The target is a ketosteroid isomerase-related protein from Actinomycetes, possibly just one domain of it. The starting antibody Fv sits across several of its helices and loops, meeting acidic, basic and nonpolar side chains as well as exposed backbone.

Target: MRTPEETVRAVAAGVCRLMRGGLTDAEETAQLDALAACYAEETDVCHPFDPVGGTPLRSRAALREHFGAGGRPAGVERYDVVDDRVHLTPDPEVVVFEFRYAGVIDGRAFTLPCIFVVRVRDGEIVESRDYVDHLAGARAFGRLPALAAALTAAQPT

Starting Fv: VH: QVQLQESGPGLVKPSETLSLTCTVSGGSIISSKVYPGWIRQPPGKGLEWIGSIQYSGGTRYNPSLKSRVTISVDTSKNQFSLKMNSMTAADTAVYYCARDEYLTGPYPNGSGVYAMDYWGQGTLVTVSS VL: QSALTQPPSVSGAPGQRVAISCTGSSATLWLWQPMHWYQQLPRTAPKLLIYGDNNRPSGVPDRFSGSQSGTSASLVITGLQPEDEADYFCQSPGNIRGRRVFGTGTKVTVL

Predicted complex (target, then binder):
């Protein structure tokens, strides 16, 4: 059974594998199944810093759909986890995973700082708060104009 | 001017294999910025993506069709092809070839998106006995 | 089988404004999917109308505009013209799997 540290690291590594591309359909299906298996059947995942109001993900099926439907910018050349640390807490179920995604898109280097606060029970994530630098993400993925338009429209939910 | 033209049989018997070819003129068939693909549309219905060849390698297929579909490319003839096995009446549709092109826009950092900016005229394929 | 849902039809008189919604599934990881729109005139192939949410290819009139917020997008036609009578499809091309997912399609009728 995976430890909390092994579980959170498996999530970030799986995301990087999907973002790099180059997987066969069978390999991609296996990666999506492996990512979903990191989460309990009933779970509670959200992105508290989502500037346009993200939807909480409440099930393993929702996580699988989320990872499978995720945007992938064209021109990803490298996508890695770097500067990663797992901080243990007094609660043995709860870890804080501090890391950065880093890589190259269309010849431009990027970094994307992340902190995930995660509760793992029986080797499965039952709760996660994914704090992401969404501005750095929007810059890396060429989505700054869309983000600015959404924010200036004042239509957050 | 880039042009795409589908060719192949308009009638296919049940259980047989559909084979279509798309000929591209006036432009590149595949590169880091251009990818070939196939789409179909049953009469009176919506568009269904069949598959394409991706810039990062490998062919990608619609999961609902992947067991029956093969897409290949012949750069020497500037052509790409679709094979679809085990045809049934439900596969009767207009089949389009299209070119996915990396389009840059007014994005501040010069990032682009892939969109299907050139389409063939479409060819009706009827599956009947 | 599409993950993108559109109303089956909308209508308007010449000169009016119509809007076509395109609604997807739940939000992705911190990323927003760019949305494309295609116009299909009767008995013709689809034509790229809007790409990357609200960019118009050369030759597309400025009465066509688009937007996206999360998993929902809209195509807006102002100053509706008789030649705008067509089917309109949204598409999300930014799928991690490299899949192209089309919306269910909307028929625009000009009264």
């Amino acid at each position: 059974m995976r430890t909390p540290e092994e579980t959170v690291r498996a999530v970030a590594a799986g995301v990087c594998r999907l973002m790099r591309g180059g997987l066969t359909d069978a390999e991609e299906t296996a990666q999506l199944d492996a990512l979903a298996a990191c989460y309990a059947e009933e779970t509670d995942v959200c992105h508290p810093f989502d500037p346009v109001g993200g939807t909480p993900l409440r099930s393993r099926a929702a996580l699988r759909e989320h990872f499978g439907a995720g945007g992938r910018p064209a021109g990803v050349e490298r996508y890695d986890v770097v500067d990663d640390r797992v901080h243990l807490t007094p609660d043995p179920e709860v870890v804080v995973f501090e890391f950065r995604y880093a890589g190259v898109i269309d010849g431009r280097a990027f970094t994307l700082p992340c902190i995930f606060v995660v509760r793992v029970r029986d080797g499965e994530i039952v709760e996660s708060r994914d704090y992401v630098d969404h501005l750095a993400g929007a810059r890396a993925f060429g989505r700054l104009p869309a983000l600015a338009a959404a924010l200036t429209a004042a239509q957050p939910t | 001017q880039v042009q795409l033209q589908e060719s192949g049989p308009g009638l296919v018997k049940p259980s047989e294999t559909l084979s279509l070819t798309c000929t591209v003129s006036g432009g590149s068939i595949i590169s880091s910025k251009v990818y070939p693909g196939w789409i179909r549309q049953p009469p009176g219905k919506g568009l269904e993506w069949i598959g394409s060849i991706q810039y990062s390698g490998g062919t990608r297929y619609n999961p609902s069709l992947k067991s029956r579909v093969t897409i290949s490319v012949d750069t020497s003839k500037n052509q790409f092809s679709l094979k679809m096995n085990s045809m049934t009446a439900a596969d009767t549709a207009v089949y389009y070839c299209a070119r996915d092109e990396y389009l840059t826009g007014p994005y501040p950092n010069g990032s682009g998106v892939y969109a299907m900016d050139y389409w063939g005229q479409g060819t009706l394929v009827t599956v009947s006995s | 089988q599409s993950a993108l849902t559109q109303p089956p039809s909308v209508s308007g008189a010449p000169g009016q404004r119509v809007a076509i919604s395109c609604t997807g599934s739940s939000a992705t990881l911190w990323l927003w999917q760019p949305m494309h729109w295609y116009q299909q005139l009767p008995r013709t192939a689809p034509k790229l109308l809007i790409y990357g949410d609200n960019n118009r290819p050369s030759g597309v009139p400025d009465r066509f505009s688009g937007s996206q917020s999360g998993t929902s997008a809209s195509l807006v036609i102002t100053g509706l013209q008789p030649e705008d009578e067509a089917d309109y499809f949204c598409q999300s091309p930014g799928n991690i799997r490299g899949r192209r997912v089309f919306g269910t399609g909307t028929k625009v009728t000009v009264l």

Every structure and change in binding here is predicted rather than measured. Antibody residues carry HC or LC, for heavy or light chain, and are numbered sequentially along each chain; all other residues are the target's. Each mutant is made from, and compared with, the best design so far, called the template.

The HC Y102V + HC Y107V + HC P108L mutant is predicted to keep about the strength of the template. In CDR-H3, HC V102 still packs on A74 but lacks the tyrosine's hydrogen bond to D106, and the other two positions give up their packing on P145. New contacts from HC S111 to G142 and LC W32 to G137 may compensate. The template stays.

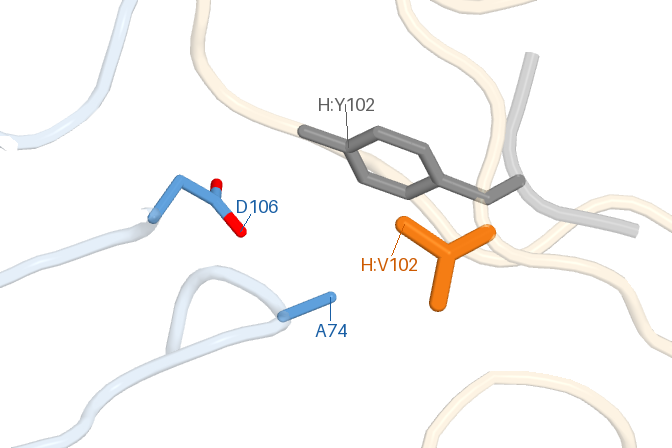
HC Y102V beside A74 and D106, with the old side chain gray, the new one orange and target residues blue. Dashes in these pictures mark polar contacts in a single prediction; some don't hold up in repeat predictions, and the text doesn't count them.

Relative to the template, LC L29I is expected to bind about the same. This CDR-L1 leucine has no steady contact, while isoleucine packs on A69, apparently too small a gain to matter. It is not kept.

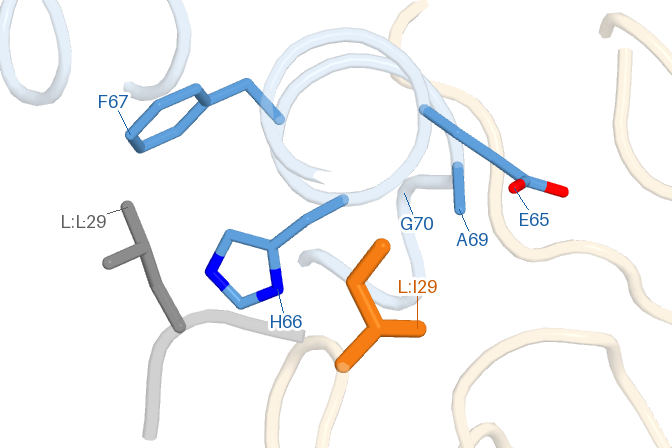
LC L29I near H66, A69 and G70, with the old binder laid onto the new pose.

The HC Y61E + LC P34I + LC R97Q mutant looks like a step backward in the prediction, and it has no reliable pose. In the template, HC Y61 makes no steady contact and LC P34 only grazes R143, but LC R97 in CDR-L3 packs on E28 and hydrogen-bonds to T29. Removing a positive charge beside a glutamate is a plausible cost, though all three mutations could contribute.

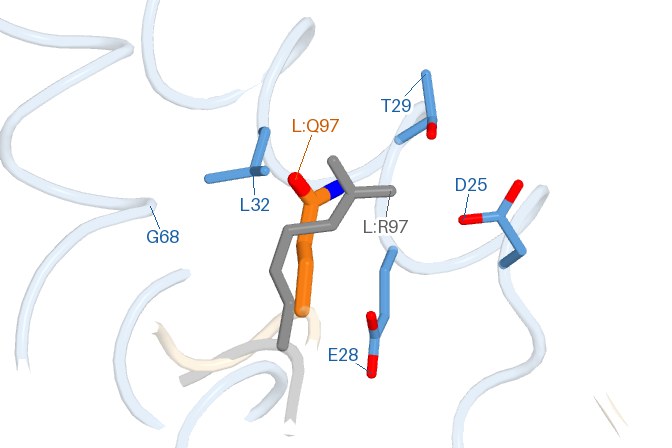
LC R97Q with D25, E28 and T29.

With HC Y55A, the modelled hold on the target is essentially unchanged. Neither tyrosine nor alanine makes a steady contact from this CDR-H2 position, so the ring seems dispensable in this pose. The template keeps its tyrosine.

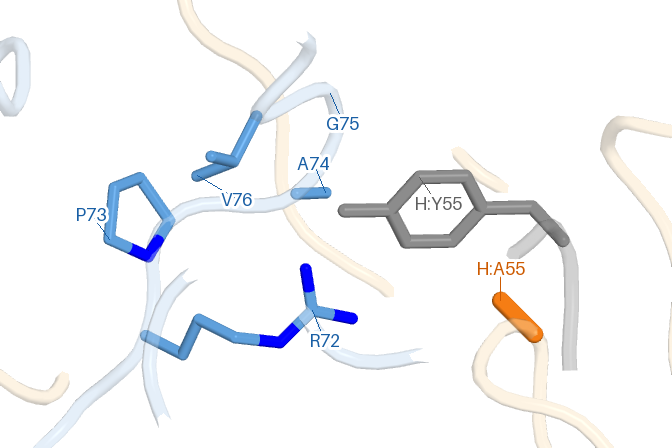
HC Y55A near R72, P73 and A74.

The interaction made by HC R60N + LC W30L + LC W32M loses predicted strength, and its placement becomes uncertain. HC R60 in CDR-H2 normally hydrogen-bonds to the L23 backbone, which the shorter asparagine may not reach. The two CDR-L1 tryptophans have little contact to lose, but their share of the effect cannot be separated.

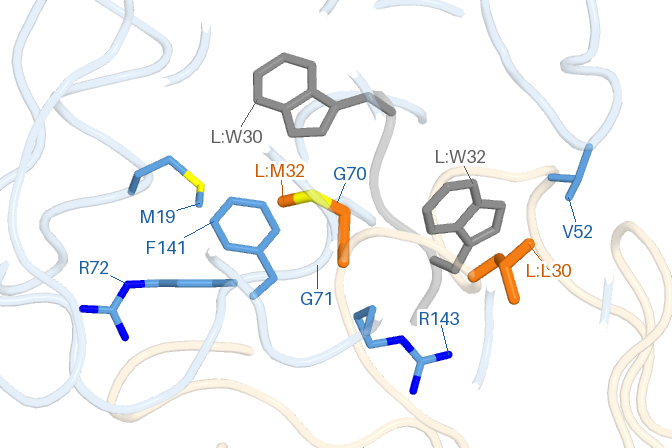
LC W30L + LC W32M near V52, F141 and R143, with the mutant laid onto the template's pose.

LC N95D is expected to bind worse than the template, with no dependable pose. This CDR-L3 asparagine hydrogen-bonds to the G68 backbone. Aspartate has nearly the same shape but cannot donate a hydrogen bond, and its charge may sit poorly near backbone carbonyls.

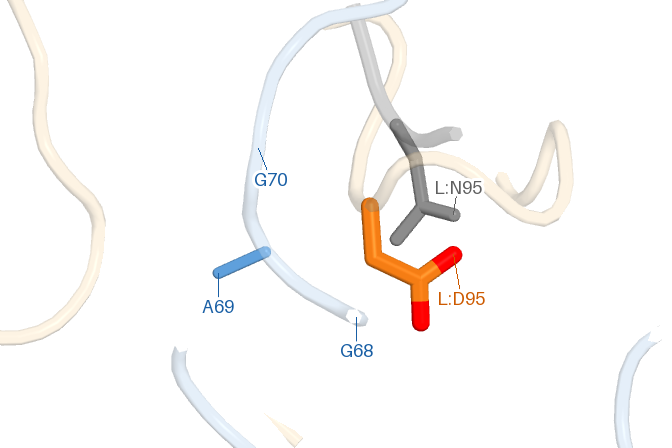
LC N95D beside G68, A69 and G70.

HC Y107W also looks like a setback in the model, which cannot place it confidently. The tyrosine packs on P145. Since the smaller valine was tolerated within a triple mutant, tryptophan may simply be too bulky.

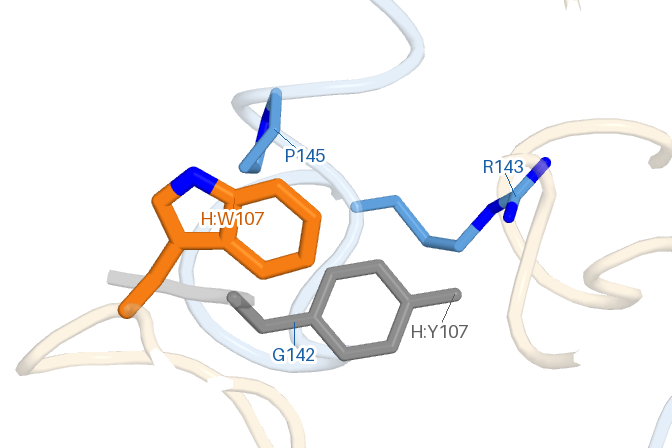
HC Y107W near G142, R143 and P145.

With HC R60Y, the predicted hold loosens and no convincing pose emerges. Tyrosine lacks the flexible, charged arm that reaches the L23 backbone near acidic D25. This single mutation suggests that the arginine matters in its own right.

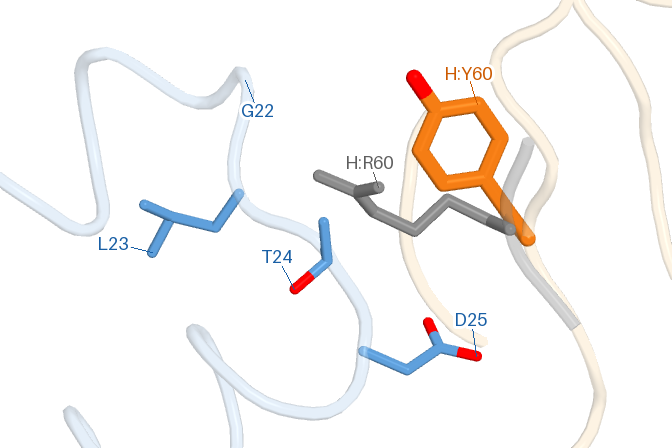
HC R60Y beside L23, T24 and D25.

The interaction made by HC G112S + LC W30F + LC W32L gains a great deal of predicted strength, and the pose shifts. In CDR-H3, a glycine that only brushed A74 becomes a serine whose hydroxyl bonds to D106. LC F30, at a previously idle position, hydrogen-bonds to R143 through its backbone, and LC L32 trades a faint touch on R143 for packing on F141. Elsewhere, HC S56 pairs with the G22 backbone and HC Y107 reaches I105, while HC N109 and LC Q33 lose hydrogen bonds. Smaller CDR-L1 side chains may let the Fv settle differently, but no mutation can take the credit alone. All three enter the template.

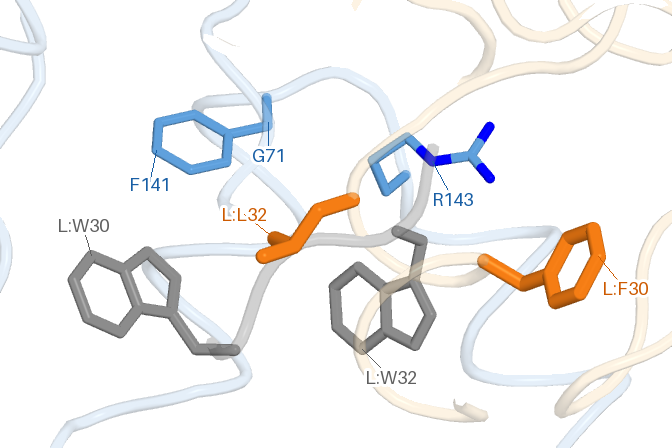
LC W30F + LC W32L with G71, F141 and R143, the old binder laid onto the new pose.

Relative to this new template, HC P108A + LC L29V + LC L32I is predicted to bind far worse. Alanine loses the proline's packing on R139 and L144, and LC I32 leaves F141 for a backbone bond to R143. The pose shifts, bringing LC V29 against D50, P51, H134 and L147, but HC S56 loses G22 and HC Y107 loses I105 and D106. The new contacts apparently cannot replace the old.

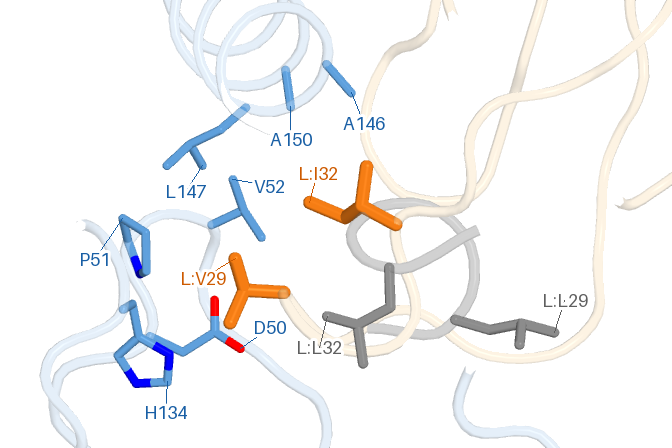
LC L29V + LC L32I near D50, P51, H134 and L147, the old binder laid onto the new pose.

The HC S112D + LC F30E + LC I96M mutant looks like a large step backward in the prediction, with no trustworthy pose. Aspartate puts a negative charge where serine bonded to D106, so repulsion is one suspect. Also replaced are LC F30, whose backbone binds R143, and LC I96 in CDR-L3, which packs on L18 and pairs with the G70 backbone.

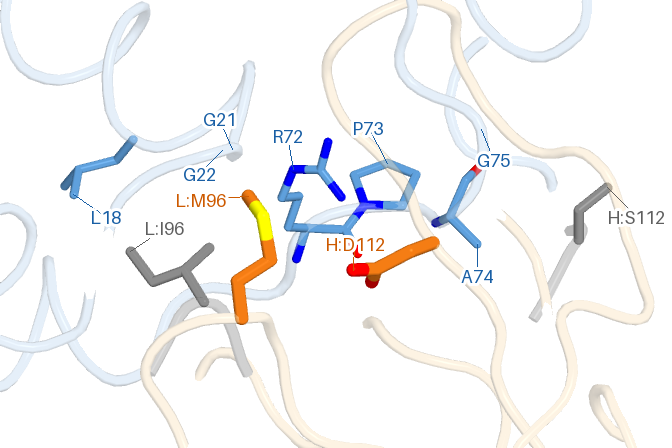
LC I96M + HC S112D near L18, R72 and A74, with the mutant laid onto the template's pose.

With HC S111I, the computed hold loosens. This CDR-H3 serine lies against G142, backbone bonded to backbone. Isoleucine packs on P73 and F141 instead, and HC Y107 loses I105, D106 and G142, suggesting that the bulkier residue displaces the loop.

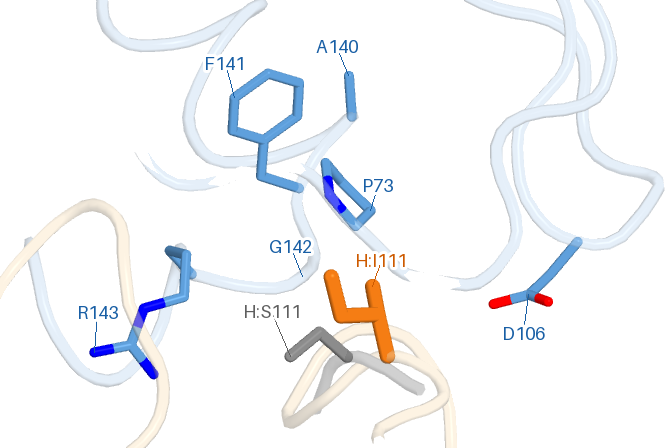
HC S111I with P73, F141 and G142.

The interaction made by LC I96Y loses much of its predicted strength. Tyrosine still packs on L18 and reaches R72, but the backbone bond to G70 disappears, as do contacts of HC S56 and HC Y107. The ring may be too large to let the main chains meet.

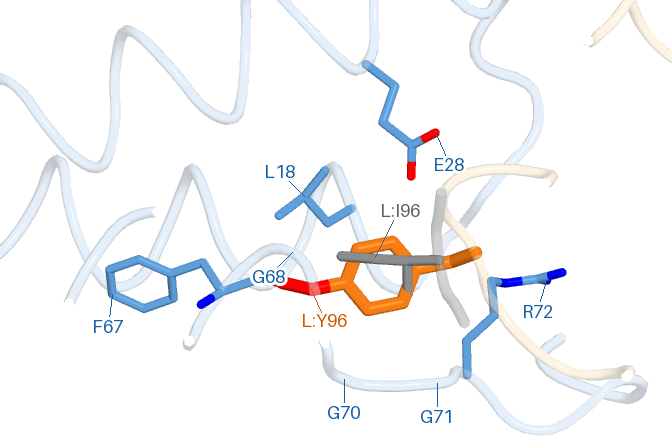
LC I96Y among L18, G70 and R72.

HC Y107D is expected to bind worse than the template. The tyrosine now lies across I105, D106, R108 and G142 and hydrogen-bonds to D106, whereas aspartate merely skims P145. The pose shifts, and new bonds to R143 and D25 come with lost backbone bonds to G142 and R143. A short acid seems a poor substitute for a ring beside D106.

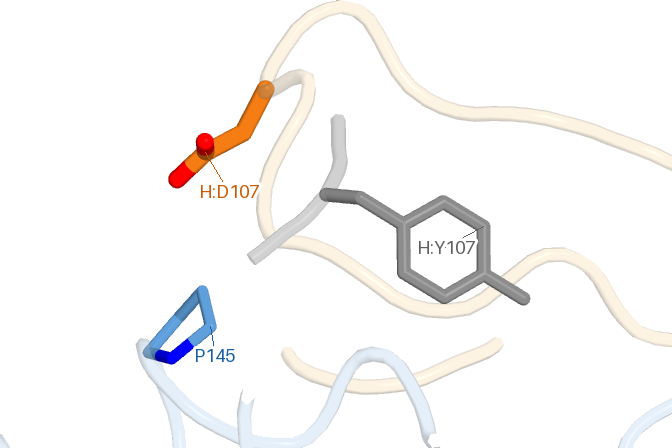
HC Y107D near P145, with the old binder laid onto the new pose.

LC N95G looks like an improvement in the model. Glycine gives up the asparagine's bond to G68 and its packing on A69, but neighboring LC I96 gains a backbone bond to G68, and HC R60 forms a salt bridge with D25. LC L32 loses F141, and LC Q68 its bond to R143. Where aspartate added a charge, glycine may give the loop room and flexibility to fit closer. It joins the template.

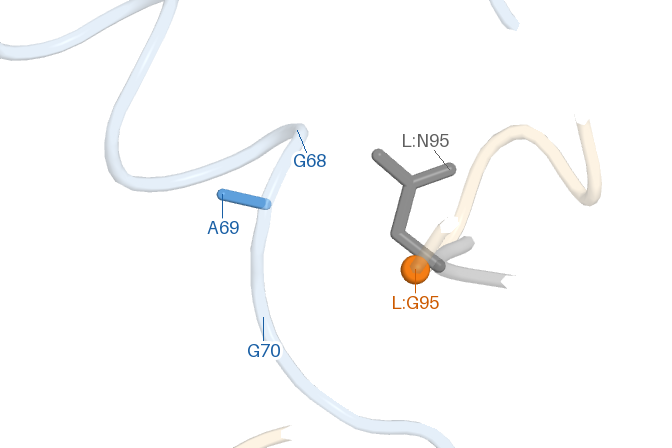
LC N95G beside G68, A69 and G70.

With LC T28P, the predicted hold weakens. The CDR-L1 threonine has no steady contact; proline packs on H66, and its neighbors reach V132, H134 and L147. However, LC F30 and LC L31 both lose their backbone bonds to R143, perhaps because proline reshapes the loop.

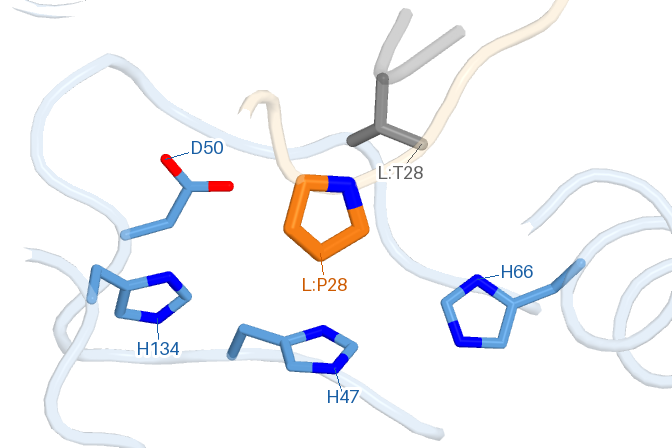
LC T28P near D50, H66 and H134, with the old binder laid onto the new pose.

The interaction made by LC I96Y, now on the template containing LC G95, again loses a great deal of predicted strength. Tyrosine reaches the target's L32 and bonds to the F67 backbone, but forfeits the isoleucine's backbone bonds to G68, G70 and R72. HC Y55, by now bonded to the R72 backbone, loses that link, and HC Y107 leaves I105 and D106.

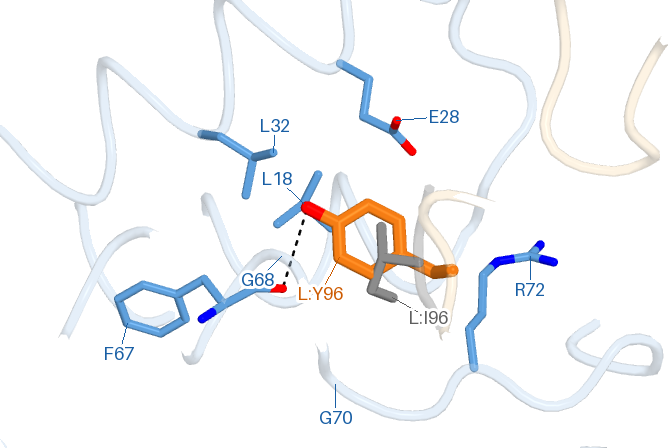
LC I96Y among L18, F67, G68 and R72.

The best design carries HC G112S + LC W30F + LC W32L + LC N95G. It has a confidently modelled interface and is predicted to bind far better than the starting Fv.

Final Fv: VH: QVQLQESGPGLVKPSETLSLTCTVSGGSIISSKVYPGWIRQPPGKGLEWIGSIQYSGGTRYNPSLKSRVTISVDTSKNQFSLKMNSMTAADTAVYYCARDEYLTGPYPNGSSVYAMDYWGQGTLVTVSS VL: QSALTQPPSVSGAPGQRVAISCTGSSATLFLLQPMHWYQQLPRTAPKLLIYGDNNRPSGVPDRFSGSQSGTSASLVITGLQPEDEADYFCQSPGGIRGRRVFGTGTKVTVL

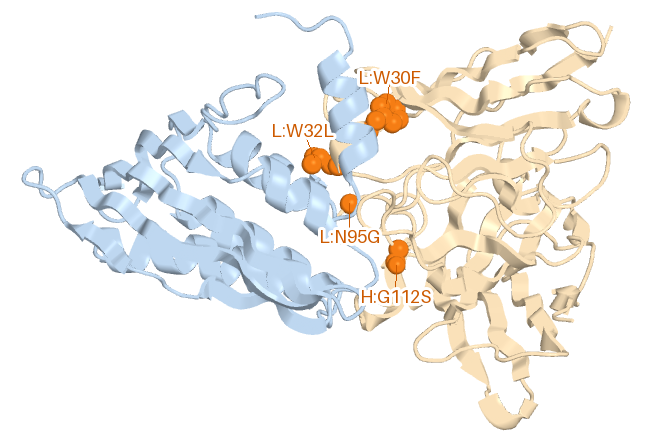
The final complex, with the target pale blue, the binder pale orange and side chains that differ from the start as orange spheres.

The predictions favor a binder that fits closely enough to bond through its backbone: LC I96 to G68, G70 and R72, HC S56 to G22 and L23, HC G110 and HC S111 to G142, and LC F30 and LC L31 to R143. That fit appears to suit glycine at LC 95, isoleucine at LC 96 and a small residue at HC 111. Phenylalanine at LC 30 and leucine at LC 32 are favored as a set with serine at HC 112.

Among side chains, the models favor arginines at HC 60 and LC 97 facing D25 and E28, aspartate at LC 53 facing R143, hydroxyls at HC 102 and HC 112 for D106, and tyrosine at HC 107 across I105 and R108. They disfavor acids near D106 or the G68 backbone, extra bulk at LC 96, HC 107 or HC 111, proline at LC 28, and new packing gained at the expense of backbone hydrogen bonds.